The starting design is a nanobody that lies against the helices of prophage P3 protein 6 from Lactiplantibacillus, touching them with its CDR loops and part of its framework.

Target sequence: MNNAQTRLNHARTTLQGTLLQLDYLQELVNETAMQDSQRAKISQQIHNIEVNNQGALKQLASVYEVPLVGIAK

Starting nanobody: EVQLVESGGGLVQPGGSLTLSCAASGFPVDDRLMAWYRQAPGKKRELVAFIADDGGTQYMDSVKGRFTISRDNAKNSVYLQMNSLRAEDTAVYYCAAREVYRFGISWGQGTLVTVSS

In silico complex, binder last:
């Protein structure tokens, strides 16, 4: 596996790890005493970050699904 | 329904080894992000290692080189091989699972690892 592919695989793995950490962060927010409006704002930001991460993972998956045909033949 | 059952915890001396197991049901382990977390007394739960759906692995810095996460699709199980154990590795270890493109994490009940002389 070449250096570029290794870096891409590592980035994909890191983004998946970030999703795990965001899920755990949301659980901590749910367990922390705070006003409902404050919790809602923080939870919305966590959700937005998770959506962005899933989108990045989908973009990386589309590169792999067109492996070398459209990119480097 | 998703179920995760950890086993293999126990008392071990510093420098020793343990293998933790996580038996999963309700989903194939190669179709999820699978992770080990740990929670030491008085501390927050922290991510120790995970294995991505395609088999990529990552580890927290303090365990890198000592711990290895793996999975066995035939047994639908995930393992954490822990070598060169230290007192600071003492914690309840939790197995966790998550779908890549869905929200939410599922937890096991945990297994206690005690590293003491």
């Amino acid at each position: 596996m070449n250096n570029a592919q290794t870096r891409l695989n590592h980035a994909r793995t890191t983004l998946q790890g970030t999703l795990l950490q965001l899920d755990y962060l949301q659980e901590l927010v749910n367990e922390t005493a705070m006003q409902d409006s404050q919790r809602a704002k923080i939870s919305q930001q966590i959700h937005n970050i998770e959506v962005n991460n899933q989108g990045a993972l989908k973009q990386l998956a589309s590169v792999y699904e067109v492996p070398l045909v459209g990119i480097a033949k | 329904e998703v179920q995760l059952v950890e086993s293999g915890g126990g008392l071990v001396q510093p420098g020793g080894s343990l293998t933790l197991s996580c038996a999963a049901s309700g989903f194939p382990v190669d179709d999820r992000l699978m992770a080990w977390y740990r929670q030491a007394p008085g501390k927050k739960r922290e991510l120790v290692a995970f294995i991505a759906d395609d088999g990529g692995t990552q580890y927290m810095d303090s365990v890198k080189g000592r711990f290895t996460i793996s999975r066995d699709n035939a047994k639908n199980s995930v393992y954490l091989q822990m070598n060169s154990l230290r007192a600071e590795d003492t914690a309840v270890y939790y197995c966790a699972a998550r779908e890549v493109y869905r929200f939410g994490i599922s937890w096991g009940q945990g297994t206690l690892v005690t590293v003491s002389s």

Residues are numbered sequentially along each chain, not by an antibody scheme. The nanobody's L33, F50 and R98 gather around target L20. CDR2 reaches toward target R12, T13 and Q16, CDR3 meets the acidic D23 and E50, and the framework rests against the target's Y24. All structures and rankings here come from computation, not from measurements of binding.

The first candidate carries I105P, replacing a CDR3 isoleucine that leans on target D23. It ranks about level with the start, which remains the current lead. Proline keeps the D23 contact, suggesting that isoleucine's particular shape is not required.

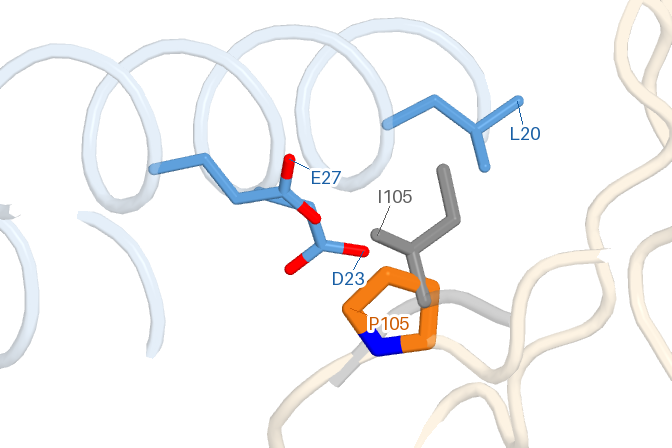
I105P near target L20, D23 and E27, with the old side chain gray, the new one orange and target residues blue. The close-ups each come from a single predicted structure, whose polar contacts are dashed; a bond that most other predictions lack is treated as absent in the text.

Next come F50M and R98Q. In CDR2, F50 covers target T13, Q16, G17 and L20, while R98 in CDR3 lies along target L19 and L20 and forms salt bridges with D23 and E50. The pair ranks lower. No reliable pose emerges, so the cause cannot be traced to either substitution.

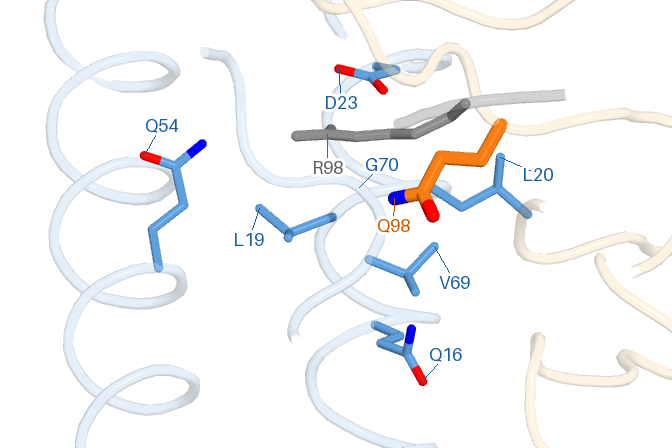
R98Q amid target residues including L19, L20 and D23.

G56L and Q58L both alter CDR2, where G56 grazes target T13 and Q58 rests on T13 and hydrogen-bonds to T14. The modelled interaction gets weaker. Both leucines touch T13, and L56 reaches target N9, but the T14 bond is gone, as is binder D53's salt bridge to target R12. The added nonpolar contact may not repay those polar losses.

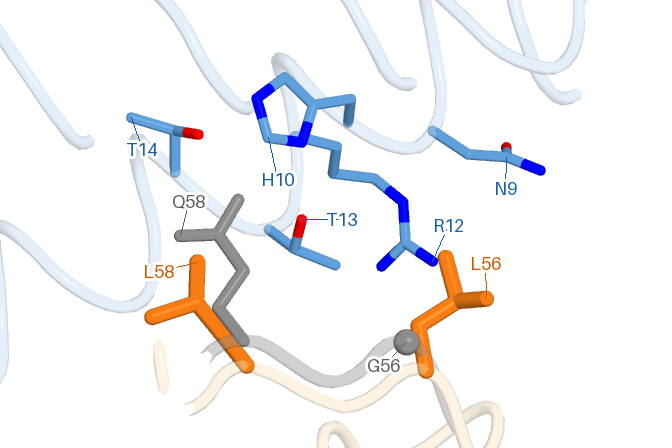
G56L and Q58L beside target N9, R12, T13 and T14.

A52Q enlarges a CDR2 residue that just brushes target T13 and Q16, and F103S removes a CDR3 ring lying against target H47, E50 and V51. This candidate is a poorer predicted binder. Q52 hydrogen-bonds to T13 and Q16, and S103 to E50, but binder D53 loses its bonds to Q16. The glutamine may be displacing its neighbor from that partner.

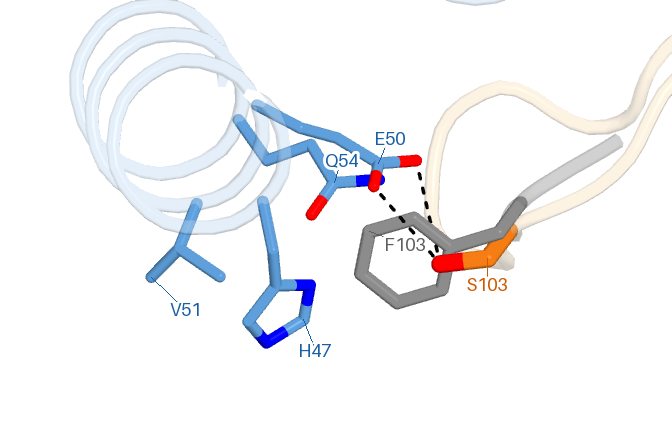
F103S next to target H47, E50, V51 and Q54.

F103S is then paired with I105F, changing that same ring along with the isoleucine on target D23. The combination ranks higher and becomes the current lead. S103 again hydrogen-bonds to target E50, while F105 only skims L20 and D23. Elsewhere, binder K44 gains a salt bridge to target E31, V100 meets target Q16 and Y101 bonds to target R12, although binder Y37 lets go of L20 and Y24. The benefit may lie in this wider adjustment, and neither substitution can be credited alone.

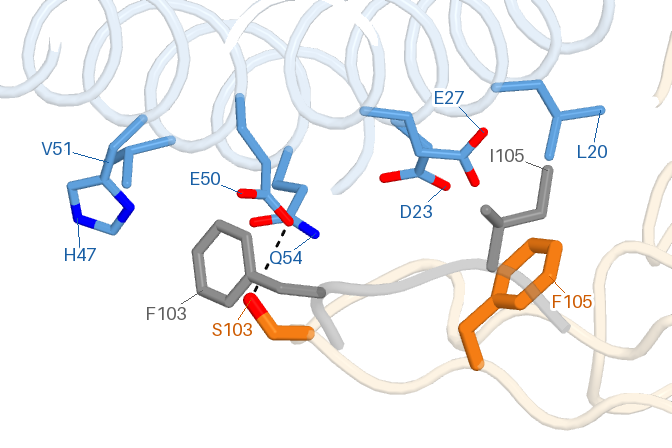
F103S and I105F with target residues including L20, D23 and E50.

With S103 and F105 carried forward, Y101R and S103D add charges to CDR3. Y101 sits against target L57 and K58 and bonds to R12, while S103 bonds to target E50. The candidate is predicted to bind far more weakly. Its placement is uncertain, but an aspartate near E50 and an arginine near R12 and K58 could each meet repulsion.

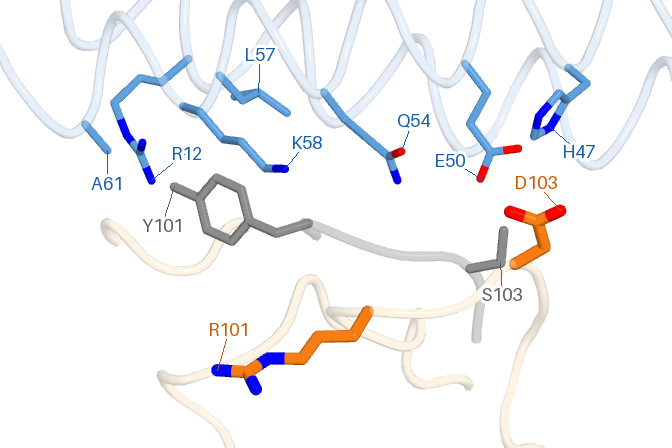
Y101R and S103D laid onto the earlier design's pose, near target R12, E50, L57 and K58.

G56T adds a branched side chain where glycine grazes target T13, and S103G removes the hydroxyl that bonds to target E50. Together they rank far lower. There is no dependable structure to inspect, though crowding in CDR2 and the missing hydroxyl are both plausible causes.

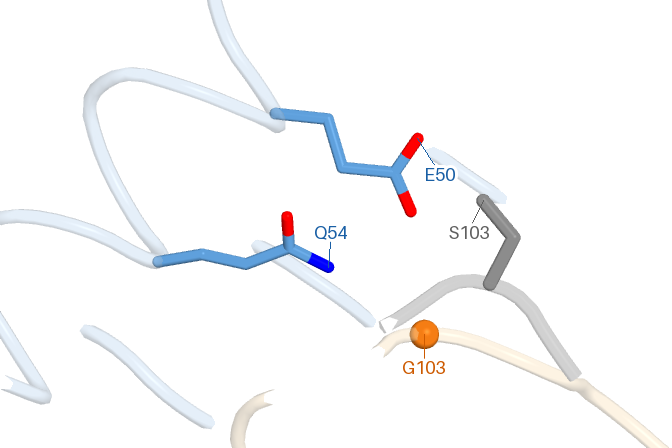
S103G beside target E50 and Q54.

G56H and F105Y change lightly engaged residues, the first near target T13 and the second near target L20 and D23. The modelled interaction becomes much weaker. Yet H56 now contacts target N9 and T13, and Y105 hydrogen-bonds to D23. Binder V100 loses a backbone bond to target Q54, but the contacts do not readily explain so large a drop.

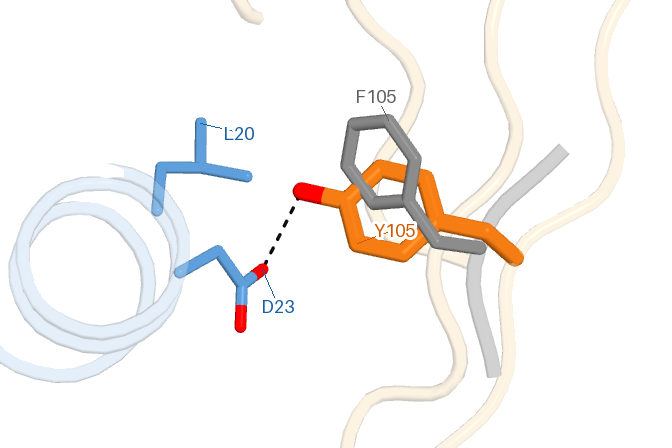
F105Y beside target L20 and D23.

R98Q now appears alone, replacing the arginine that spans target L19 and L20 and pairs with D23 and E50. The result is a far poorer predicted binder, with no trustworthy pose. Glutamine is shorter and neutral, so it probably cannot both cover the leucines and satisfy the acids.

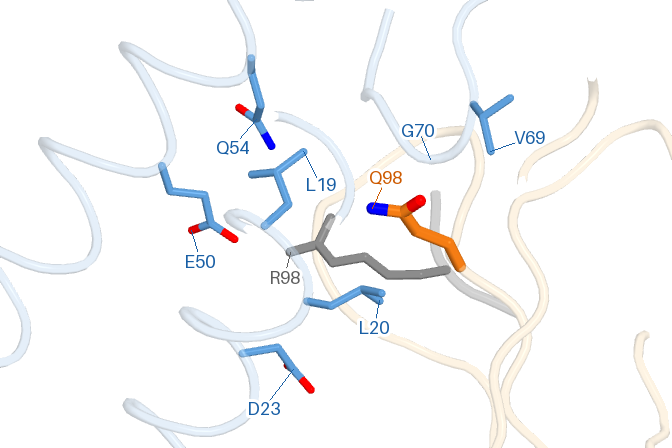
R98Q with target L19, L20, D23 and E50 nearby.

F50T and V100T put threonines in place of the ring over target T13, G17 and L20 and the valine against target Q16, whose backbone bonds to target Q54. This candidate falls far below the current lead and cannot be placed with confidence. Threonine resembles valine in shape but is much smaller than phenylalanine, so the lost ring is a reasonable suspect, though its effect is not isolated.

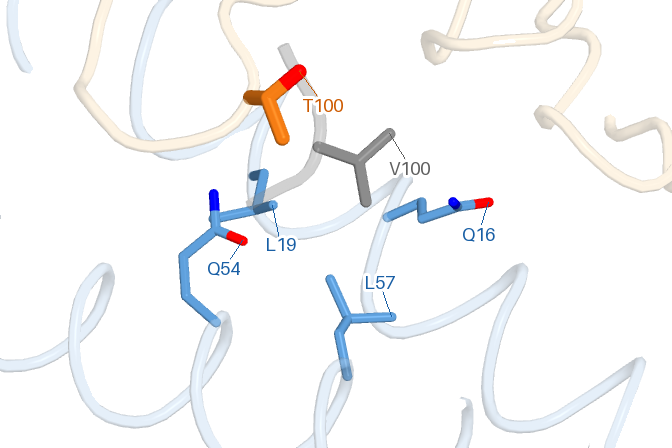
V100T among target Q16, L19, Q54 and L57.

In the next pair, L33T shortens a CDR1 leucine touching target Q16 and L20, and D53L replaces an aspartate that pairs with target R12 and hydrogen-bonds to Q16. Predicted binding is much weaker. The pose is unresolved, but both changes plausibly mismatch their surroundings, putting a polar group by a leucine and a nonpolar one by an arginine.

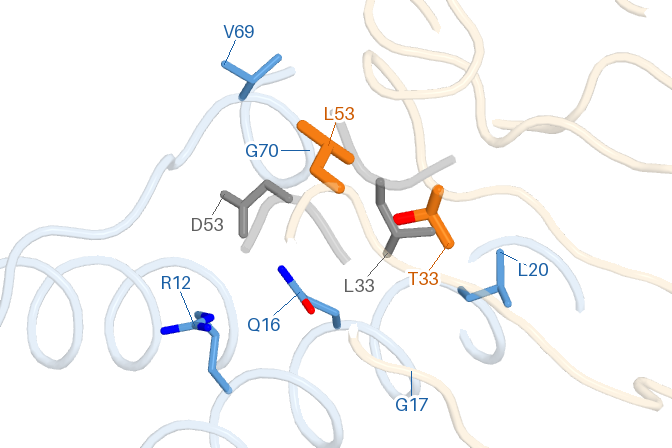
L33T and D53L near target R12, Q16, G17 and L20.

R98Y exchanges the arginine bridging target D23 and E50 for an aromatic ring, while V100G strips away the side chain on target Q16. The candidate ranks far lower. Y98 still covers target L19 and L20 and hydrogen-bonds to D23, but the nanobody shifts and its F50 leaves L20. Covering the leucines without a positive charge may be insufficient, and glycine could also loosen the loop.

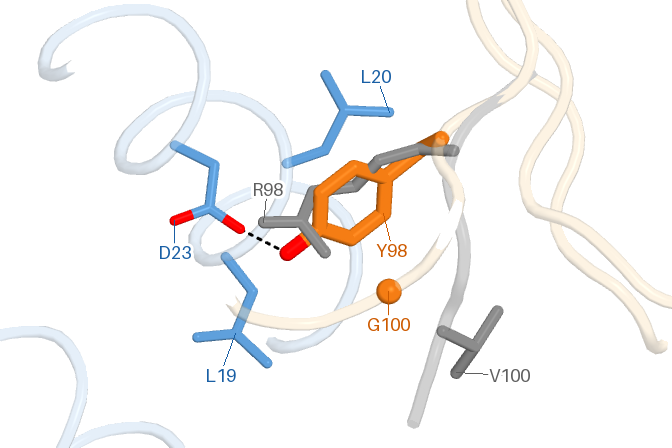
R98Y and V100G by target L19, L20 and D23, with the old binder laid onto the new pose.

G56Y introduces a ring at the glycine beside target T13, and Y101S removes the one contacting target R12, L57 and K58. This is a much poorer predicted binder, without a credible pose. Lost packing in CDR3, excess bulk in CDR2 or both could be responsible.

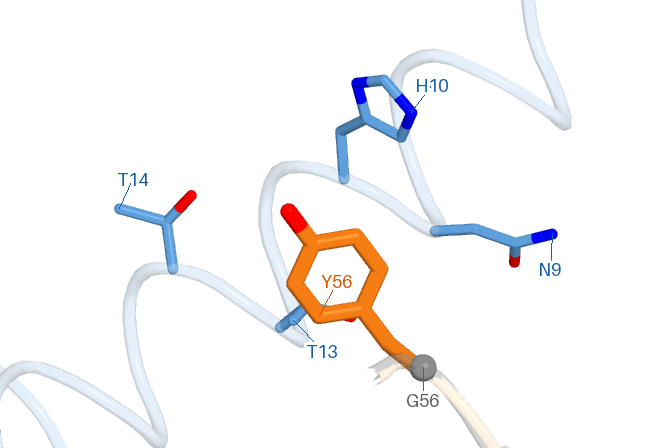
G56Y laid onto the earlier design's pose, near target N9, H10, T13 and T14.

D54Q changes a single CDR2 residue, an aspartate that forms a salt bridge with target R12. The candidate is predicted to bind more tightly and takes over as the current lead. The new glutamine lies against R12 and hydrogen-bonds to target T13, Q16 and the backbone of N9, although binder Y101 loses its bond to R12. A longer side chain that both donates and accepts hydrogen bonds seems to suit this polar patch, especially as binder D53 still pairs with R12.

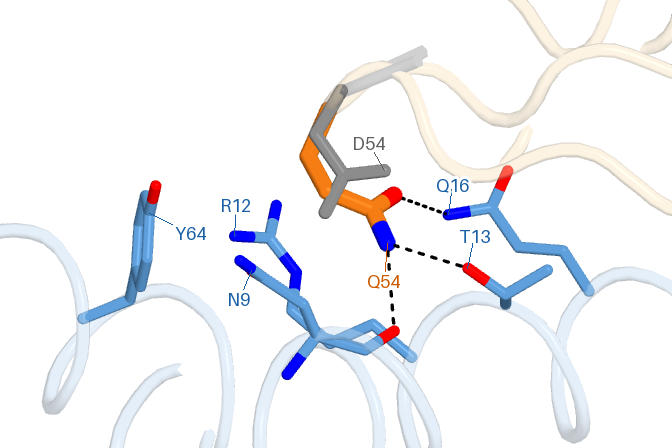
D54Q among target N9, R12, T13 and Q16.

On that background, L33S trims the leucine resting on target Q16 and L20. The modelled interaction gets far weaker. Serine hardly reaches L20, the pose moves, and binder R98 loses its salt bridge to target E50. The leucine's nonpolar bulk probably helps seat the nanobody so that other contacts line up.

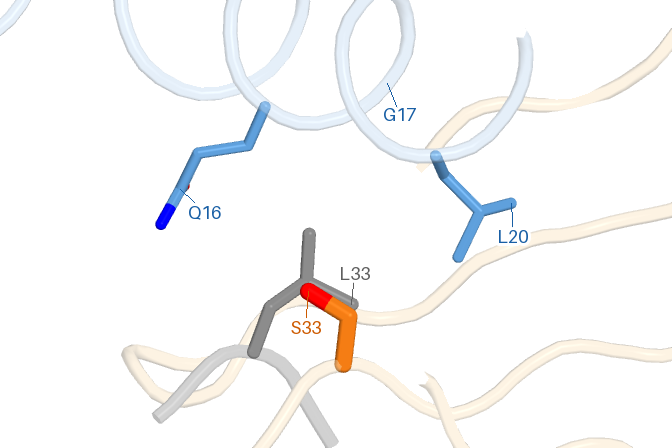
L33S facing target Q16, G17 and L20.

R102T replaces a CDR3 arginine whose backbone hydrogen-bonds to target Q54. The ranking is essentially unchanged, and the current lead stays. Threonine makes the same backbone bond, which likely explains why the side chain matters little.

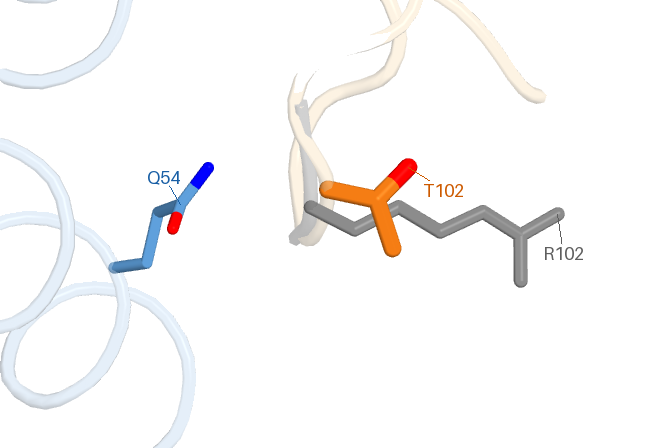
R102T beside target Q54.

R98E reverses the charge facing target D23 and E50, and S103T adds a methyl group to the serine bonded to E50. The pair ranks far lower. No convincing pose is available, but repulsion between the glutamate and the target's acids would fit the outcome.

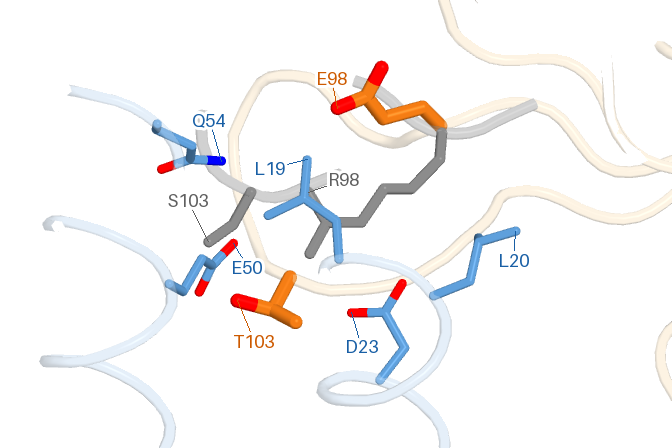
R98E and S103T laid onto the earlier design's pose, near target L19, L20, D23 and E50.

A35Q lengthens a CDR1 alanine that scarcely meets target L20, and F50Y adds a hydroxyl to the ring over target T13, G17 and L20. Predicted binding stays about the same, so neither is kept. Q35 now contacts L20, and Y50 retains the ring's packing while bonding to the backbone of T13. However, binder Q58 leaves T13 and S103 loses its bond to target E50, so gains and losses may cancel.

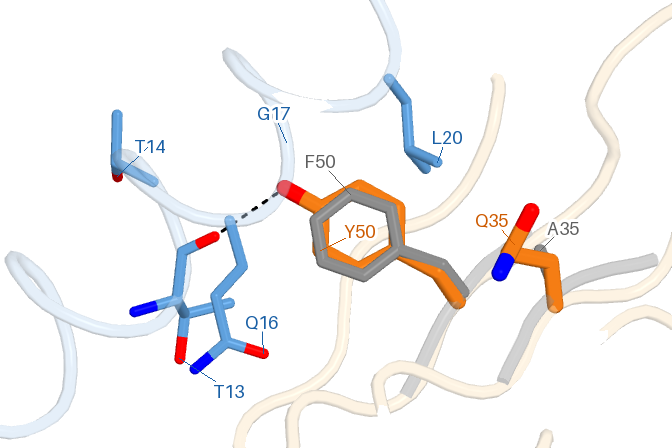
A35Q and F50Y near target T13, Q16, G17 and L20.

The best design overall carries D54Q, F103S and I105F. It ranks far higher than the start, and its interface is predicted with confidence.

Final nanobody: EVQLVESGGGLVQPGGSLTLSCAASGFPVDDRLMAWYRQAPGKKRELVAFIADQGGTQYMDSVKGRFTISRDNAKNSVYLQMNSLRAEDTAVYYCAAREVYRSGFSWGQGTLVTVSS

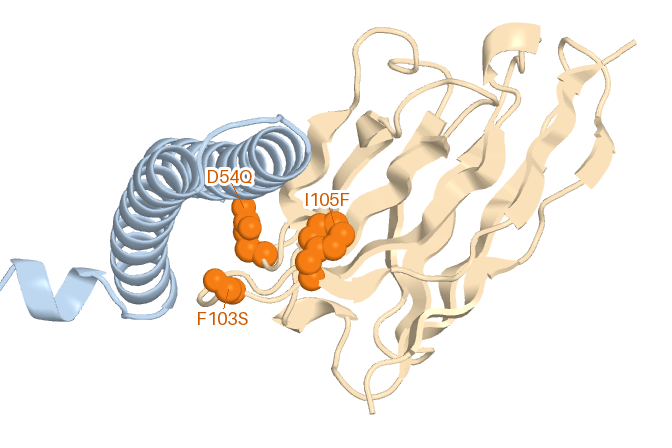
The final complex, with the target pale blue, the binder pale orange and side chains that differ from the start as orange spheres.

For this target, the predictions favor a binder that surrounds target L20 with nonpolar surface and matches the polar groups on either side. The clearest evidence supports leucine at binder position 33, arginine at 98 to reach target D23 and E50, and glutamine at 54 to hydrogen-bond around target N9, T13 and Q16. Paired substitutions give more tentative support to aromatic rings at binder positions 50 and 101, aspartate at 53, valine at 100, and serine at 103 together with phenylalanine at 105. Position 102 contributes through its backbone and accepts either arginine or threonine.

The predictions disfavor shrinking binder L33 or removing the positive charge of R98. Binder G56 is also best left alone, since every candidate that enlarges it ranks lower, although each carries another substitution. Extra contacts are no guarantee of tighter predicted binding, so each should be weighed against what the rest of the interface gives up.